# Tuning a helical minibinder against a glutathione-dependent formaldehyde-activating enzyme

The surface this binder covers is a patchwork of strands and loops on an alphaproteobacterial glutathione-dependent formaldehyde-activating enzyme, with hydrophobic side chains scattered among polar ones. The 94-residue minibinder meets it with its second and third helices and the loop between them. Every complex here is a computed model, and every binding outcome is a prediction drawn from those models.

Target sequence: MTETLTKTHRGGCLCGAVRYTVEGPPAIVAQCHCEACQKWSGTGHTISATFAAADLSLQGETAEFRYMSENGNEVTRLFCPRCGSPLLGRNTGLVGYLTIPLGTMDDVPDWRPQVAVFTRNRKHWDGLPAEAARFEAQPAWRPAKDG

Starting binder: MKKKKKDSEESEELDREIEEAFKELNELIEYFRALAGGGLSDEEVRSFEKLAVFLKFLYYNMDFSIKDLKSLLKFLKKIIKEVEKKIEEYKKSQ

Folding the sequences together gives this model.
């Protein structure tokens, strides 16, 4: 019997109007410092777990915000329309997968970021995960420094 | 897929090694799937598949420096070793 088998994880928004469950371990846990993730989280980065969309069940209505990345992928951010909590992300470059900010989960196992991306865009007051593979990567667009 | 800023011999060599590592990883995952036959190890196979898909997404959608490419190659080689270990554990349990 494999003890790494499916385990149910639960979470939701601040007000409780939107709830989800996900099955199994995530494909990866990633920390992202790009500007979109900074604005999405309201701080210097996101830490999100990636799951297959088929492993997720969602109850309640979400609102969406869609935008095009510089690489031509459509990004969809789902959030609670009542309280504004960010809940899910999907990207047409990664069909069939969803990302979930760890902060919306009720109980998170001892998961840690395995990769940190766009670290070149890290805010000076923000930190990097100690044990993650780091990728500086430039966003395709970068505002002028101090601008 | 997109490969931005690939203009040095070192970058081209790293890209070649990375693509070879992805090919090796995919072949190992397919071998594991065939060996396990959809049994209890099926979730392990699916987990590695999901990870490989995500890593390809990073590689083709991010503008990686040579340092970033080295980090990715190192991470891919680690995952390959993990898949190899799981295959051997499965064989011993049969």
């Amino acid at each position: 019997m494999t003890e790494t088998l499916t385990k149910t994880h639960r979470g939701g928004c601040l007000c409780g109007a939107v709830r989800y469950t996900v099955e199994g371990p995530p494909a990866i846990v990633a920390q992202c410092h790009c500007e979109a993730c900074q604005k999405w989280s309201g701080t210097g980065h996101t830490i999100s777990a990636t799951f297959a969309a088929a492993d997720l069940s969602l109850q309640g209505e979400t609102a969406e915000f869609r935008y095009m990345s510089e690489n031509g992928n459509e990004v969809t951010r789902l959030f609670c329309p009542r309280c504004g909590s960010p809940l899910l992300g999907r990207n047409t470059g990664l069909v069939g997968y969803l990302t979930i900010p760890l902060g919306t989960m009720d109980d998170v196992p001892d998961w840690r970021p395995q990769v940190a991306v766009f670290t070149r865009n890290r805010k000076h007051w923000d930190g990097l995960p100690a044990e993650a593979a780091r990728f500086e990567a430039q966003p395709a667009w970068r505002p002028a420094k101090d601008g | 897929m997109k490969k931005k800023k690939k203009d040095s011999e070192e970058s081209e060599e790293l890209d070649r090694e990375i693509e070879e590592a992805f090919k090796e990883l995919n072949e190992l995952i397919e071998y594991f799937r065939a060996l396990a036959g959809g049994g209890l190890s099926d979730e392990e196979v699916r987990s590695f598949e999901k990870l490989a898909v995500f890593l390809k997404f990073l590689y083709y959608n991010m503008d990686f420096s040579i340092k970033d490419l080295k980090s990715l190659l190192k991470f891919l080689k680690k995952i390959i070793k993990e898949v190899e270990k799981k295959i051997e554990e499965y064989k011993k349990s049969q």

Each step modifies the running best, initially the starting binder, and is judged against it.

## Lys2Met + Leu51Phe

Binder Lys2 makes no lasting target contact, while Leu51, in helix 2, rests on target Ile28. The sequence containing both substitutions is predicted to bind about as tightly as before, so neither is kept. Met2 stays unengaged, and Phe51 adds target Ala27 and Gln114 to the Ile28 contact, to no evident benefit.

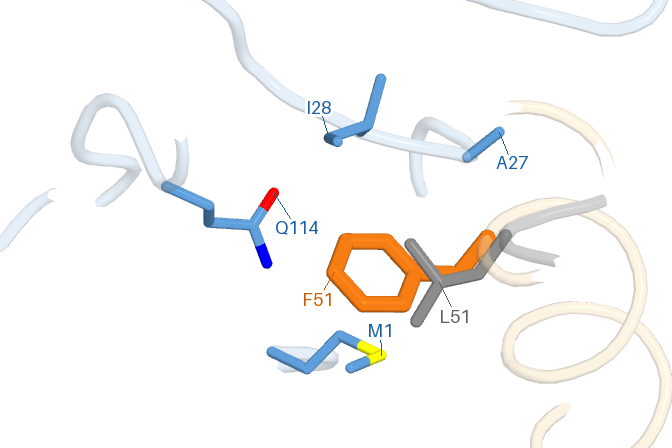
Leu51Phe beside target Ala27, Ile28 and Gln114, with the old side chain gray, the new one orange and target residues blue. Here and below, any dashes link polar atoms that lie close in one sampled model; the description keeps to bonds found in a majority of the models.

## Phe64Tyr + Asp68His

The binder's loop residue Phe64 lies against target Phe135 and Ala137. Asp68, in helix 3, touches target Phe135 and Glu136 and hydrogen-bonds to the backbone of Glu136 and Ala137. The variant's modelled grip loosens drastically, and it is dropped. No reliable pose emerges. Histidine may be a poor replacement for a carboxylate that accepts backbone hydrogen bonds, but the added tyrosine hydroxyl could also be responsible.

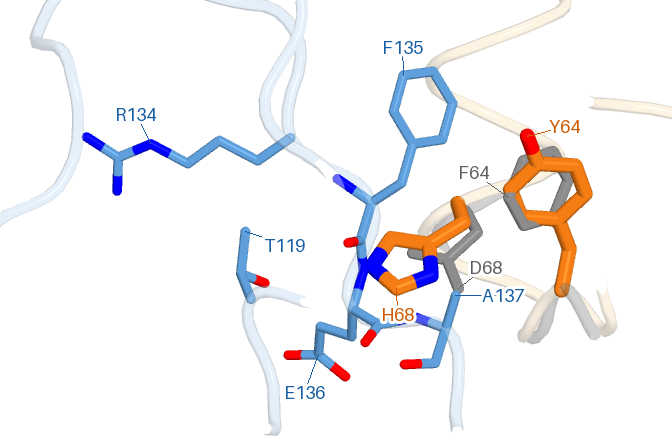
Phe64Tyr + Asp68His laid onto the earlier pose, near target Arg134, Phe135, Glu136 and Ala137.

## Ser71Val

Ser71, in binder helix 3, hydrogen-bonds to the backbone of target Arg134 and touches Phe135. The Ser71Val variant is predicted to bind more avidly, and becomes the running best. Valine gives up the hydrogen bond but sits against target Ala133 and Phe135, suggesting that nonpolar packing is worth more here.

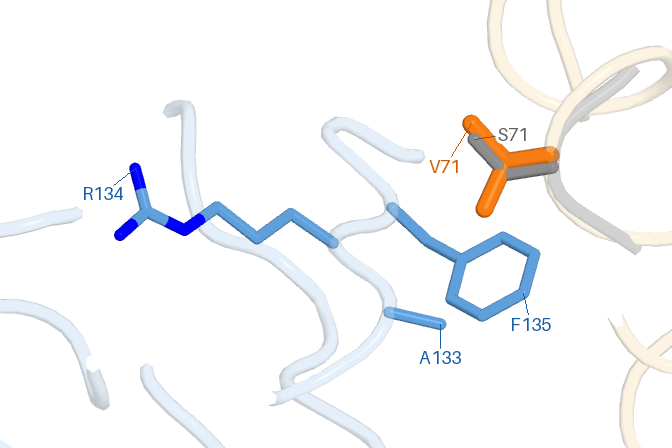
Ser71Val with target Ala133, Arg134 and Phe135.

## Glu19Ser + Met62Glu

Binder Glu19, in helix 1, has no stable target partner; Met62, in the loop, nestles against target Val117, Phe118 and Ala137. Once both are substituted, the predicted interaction weakens, and the pair is discarded. Ser19 remains uninvolved and Glu62 retains only Phe118, although binder Leu58 picks up target Phe135. A charge in this greasy patch is the likelier cause.

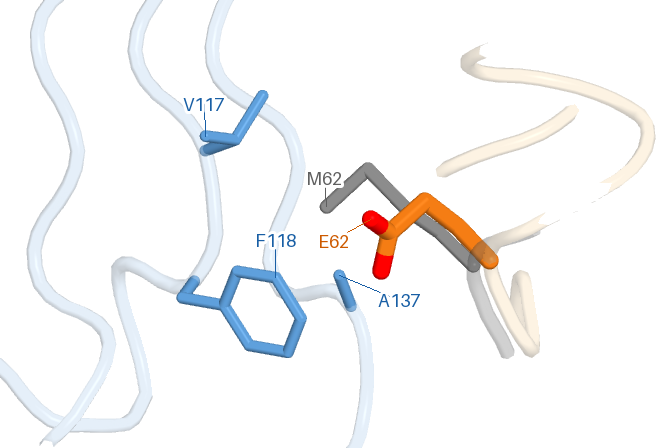
Met62Glu with target Val117, Phe118 and Ala137.

## Phe57Met

Phe57, in binder helix 2, covers target Asn91, Gly93 and Leu94. The sequence containing Phe57Met is expected to bind more loosely and is set aside. The pose shifts, and methionine holds only Leu94. A flexible chain probably cannot stand in for the broad, flat ring.

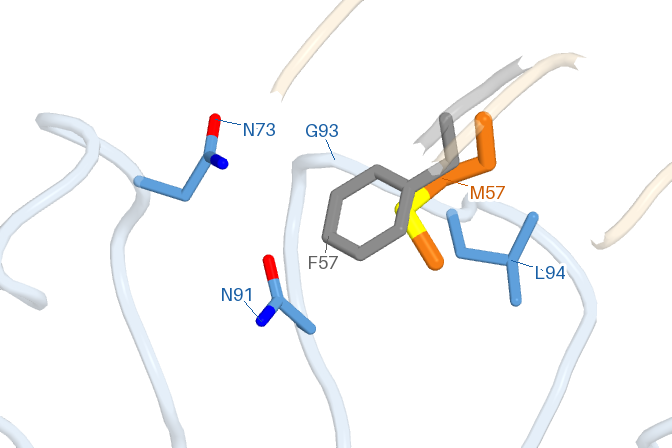
Phe57Met with target Asn73, Asn91, Gly93 and Leu94.

## Glu43Asn

Glu43, early in binder helix 2, has no persistent target contact at this stage. The variant's computed grip is essentially unchanged, and glutamate stays. Asparagine finds no partner either, and a new hydrogen bond from binder Asn61 to target Asn71 makes no apparent difference.

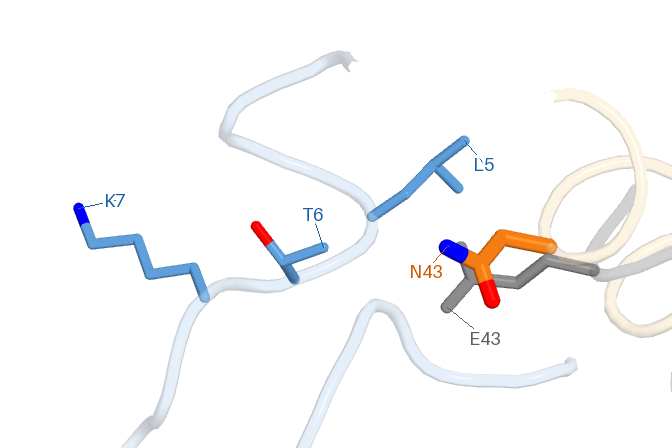
Glu43Asn near target Leu5, Thr6 and Lys7.

## Leu58Pro

Leu58, in binder helix 2, leans on target Val117. The Leu58Pro variant is predicted to bind far less avidly and is abandoned. The model gives no trustworthy placement. Proline lacks the amide hydrogen a helix needs, so it probably distorts the binding helix as well as removing leucine's packing.

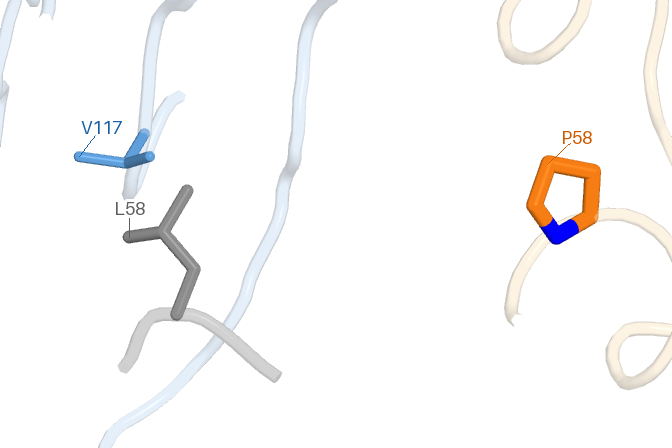
Leu58Pro laid onto the earlier pose, beside target Val117.

## Leu72Ile

Leu72, in binder helix 3, contacts target Phe135. Once Leu72Ile is introduced, the modelled interaction weakens sharply, so leucine stays. With no dependable pose, contacts cannot explain so large an effect from an isomer. Branching nearer the backbone might disturb the helix or its packing.

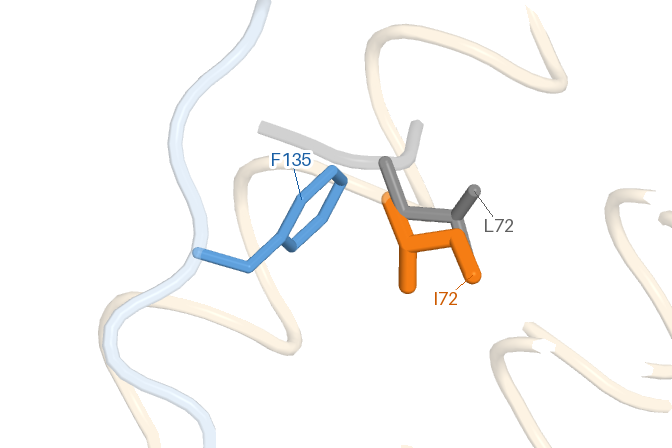
Leu72Ile beside target Phe135.

## Leu51Gly + Phe57Asn

Binder Leu51 rests on target Ile28, and Phe57 spans target Asn91, Gly93 and Leu94. The doubly substituted sequence is predicted to bind more loosely and is not kept. Gly51 only grazes Ala27 and Asn57 keeps just Leu94, while binder Phe75 gains target Gln114. Both substitutions remove hydrophobic surface, and either could contribute.

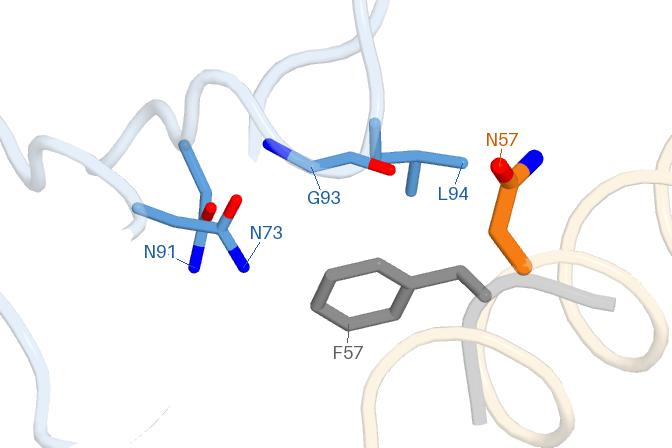
Phe57Asn with target Asn73, Asn91, Gly93 and Leu94.

## Phe57His

Here binder Phe57, lying across target Asn91, Gly93 and Leu94, is exchanged for another ring. The variant's predicted grip loosens, and phenylalanine stays. The pose moves and histidine contacts only Leu94. Since methionine and asparagine also lose Asn91 and Gly93, the site seems to need a ring that is both large and nonpolar.

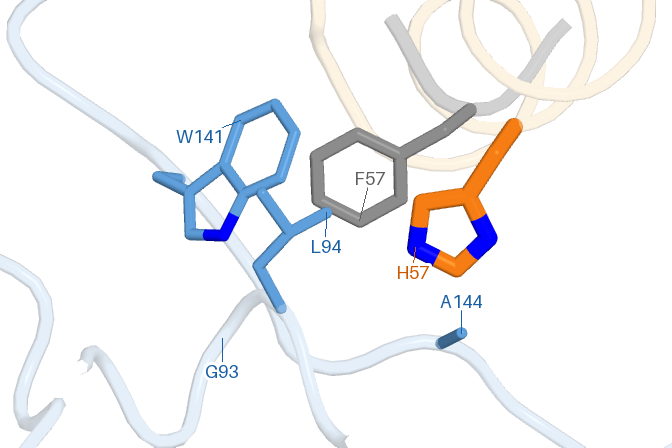
Phe57His, with the old binder laid onto the new pose, near target Gly93, Leu94, Trp141 and Ala144.

## Lys50Arg

Lys50, in binder helix 2, lies along target Ala27 and Tyr97 and forms a salt bridge with Asp55. The Lys50Arg variant is expected to bind more avidly and is carried forward. Arginine has the same partners, so the contacts alone don't explain the gain. Its planar guanidinium may pair better with the carboxylate.

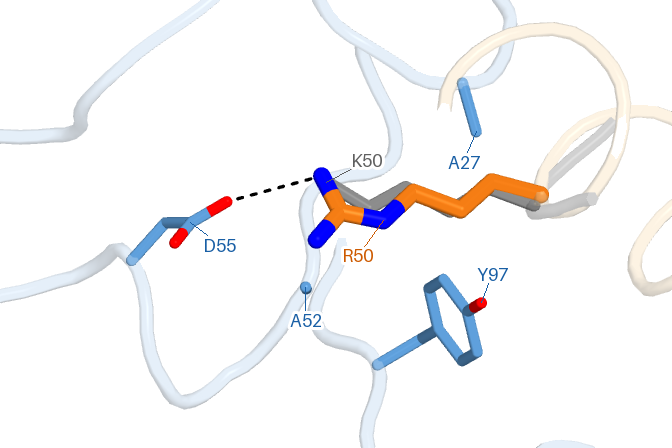
Lys50Arg with target Ala27, Ala52, Asp55 and Tyr97.

## Leu51Arg + Asp63Gly

Binder Leu51 touches target Ile28; Asp63, in the loop, lies against target Gln138 and shares a main-chain hydrogen bond with it. Once both substitutions are in, the computed interaction strengthens, giving a new running best. Arg51 hydrogen-bonds to the backbone of target Ala27, Gly63 preserves the bond to Gln138, and binder Leu40 now reaches target Leu5. The new bond or a more accommodating loop could help, but neither substitution is tested alone.

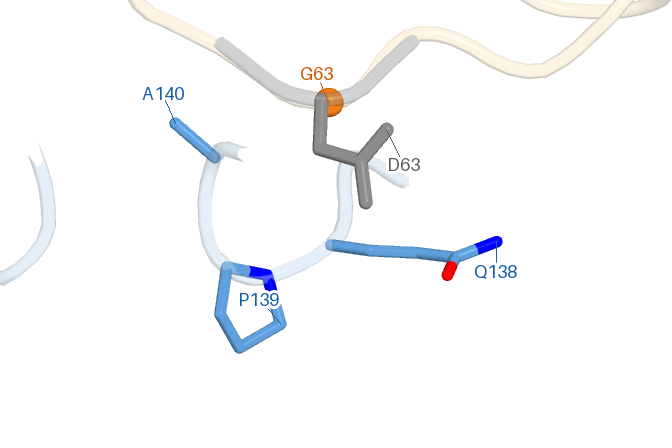
Asp63Gly with target Gln138, Pro139 and Ala140.

## Glu43Lys + Arg51Val

Binder Glu43 now touches target Leu5 and Pro25, and Arg51 bonds to the Ala27 backbone. The sequence containing Glu43Lys + Arg51Val is expected to bind with much the same tightness and is not adopted. Lys43 contacts target Thr6 instead, Val51 merely brushes Ala27, and binder Leu40 loses Leu5. Unless the substitutions offset each other, Arg51's hydrogen bond seems dispensable.

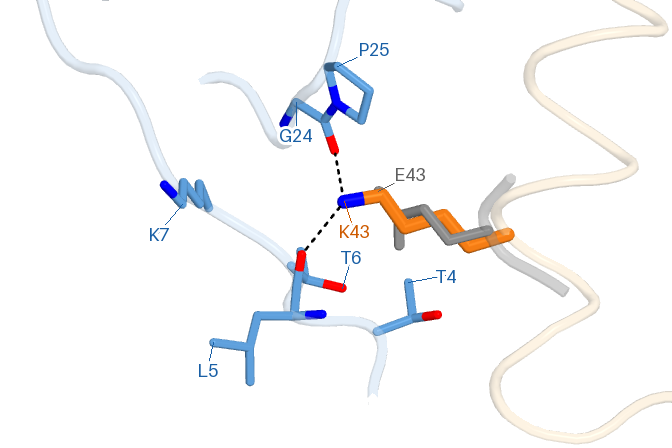
Glu43Lys near target Leu5, Thr6, Lys7 and Pro25.

## Glu43Tyr + Ser47Gly

Binder Glu43 sits against target Leu5 and Pro25, while Ser47, a turn along helix 2, skims Pro25, Pro26 and Ala27. The variant's modelled grip tightens, and both substitutions are kept. Tyr43 spreads over target Leu5, Lys7, Gly24 and Pro25, with Gly47 still only skimming. Binder Arg46 now contacts Pro25, and Arg50 hydrogen-bonds to that proline's backbone. The ring may supply packing while glycine lets the helix settle closer, though their shares cannot be separated.

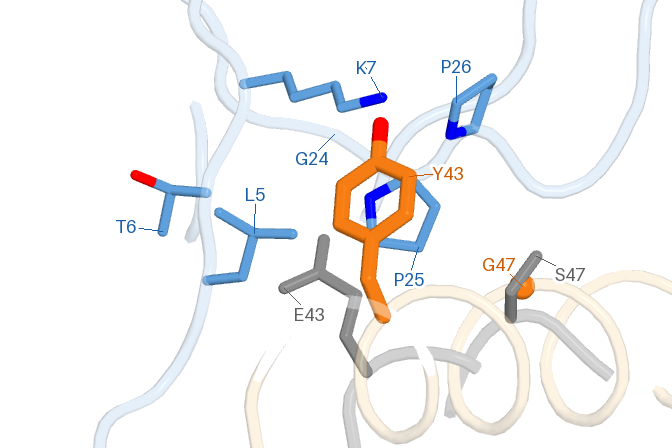
Glu43Tyr + Ser47Gly with target Leu5, Lys7, Gly24, Pro25 and Pro26.

## Tyr43Ile + Asn61His

Binder Tyr43 covers target Leu5, Lys7, Gly24 and Pro25. Asn61, at the end of helix 2, hydrogen-bonds to target Asn71 and Asn73. The variant is predicted to bind less avidly than the running best, which stands. Ile43 reaches only Leu5, and binder Arg46 and Arg50 lose their packing and hydrogen bond, respectively, with Pro25. His61 keeps its backbone bond to Asn71 and its bond to Asn73, but loses the side-chain bond to Asn71. Either position could account for the decline.

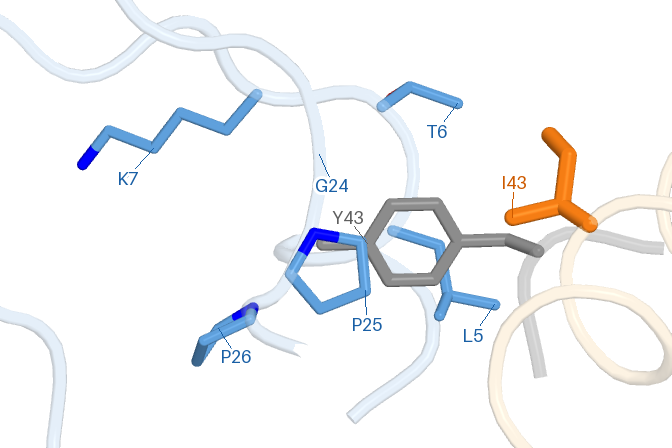
Tyr43Ile with target Leu5, Lys7, Gly24 and Pro25.

## The resulting design

The best design overall carries Glu43Tyr + Ser47Gly + Lys50Arg + Leu51Arg + Asp63Gly + Ser71Val. It is predicted to bind far better than the starting binder, with a confidently modelled interface.

Final binder: MKKKKKDSEESEELDREIEEAFKELNELIEYFRALAGGGLSDYEVRGFERRAVFLKFLYYNMGFSIKDLKVLLKFLKKIIKEVEKKIEEYKKSQ

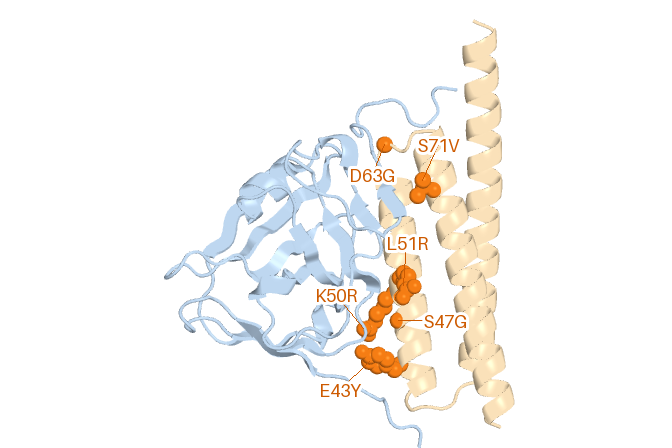
The whole final complex, with the target pale blue, the binder pale orange and side chains that differ from the start as orange spheres.

## What this target wants

The predictions favor a hydrophobic center: binder Phe57 over target Asn91, Gly93 and Leu94, Leu58 and Met62 against target Val117, and Phe64, Val71 and Leu72 around target Phe135. Binder Phe54 and Phe75 extend that packing but are never varied.

Around it, the models favor arginine at binder position 50 for target Asp55, and retain Asp68 for the Glu136 and Ala137 backbone and Asn61 for target Asn71 and Asn73. Tyrosine at binder position 43, paired with glycine at 47, suits the patch around target Leu5 and Pro25. Position 51 appears tolerant, and the favored glycine at 63 arrives only together with Arg51.

The predictions argue most strongly against proline at binder position 58, isoleucine at 72 and the Phe64Tyr + Asp68His pair. They also disfavor smaller or more polar residues at 57 and, less certainly, a negative charge at 62.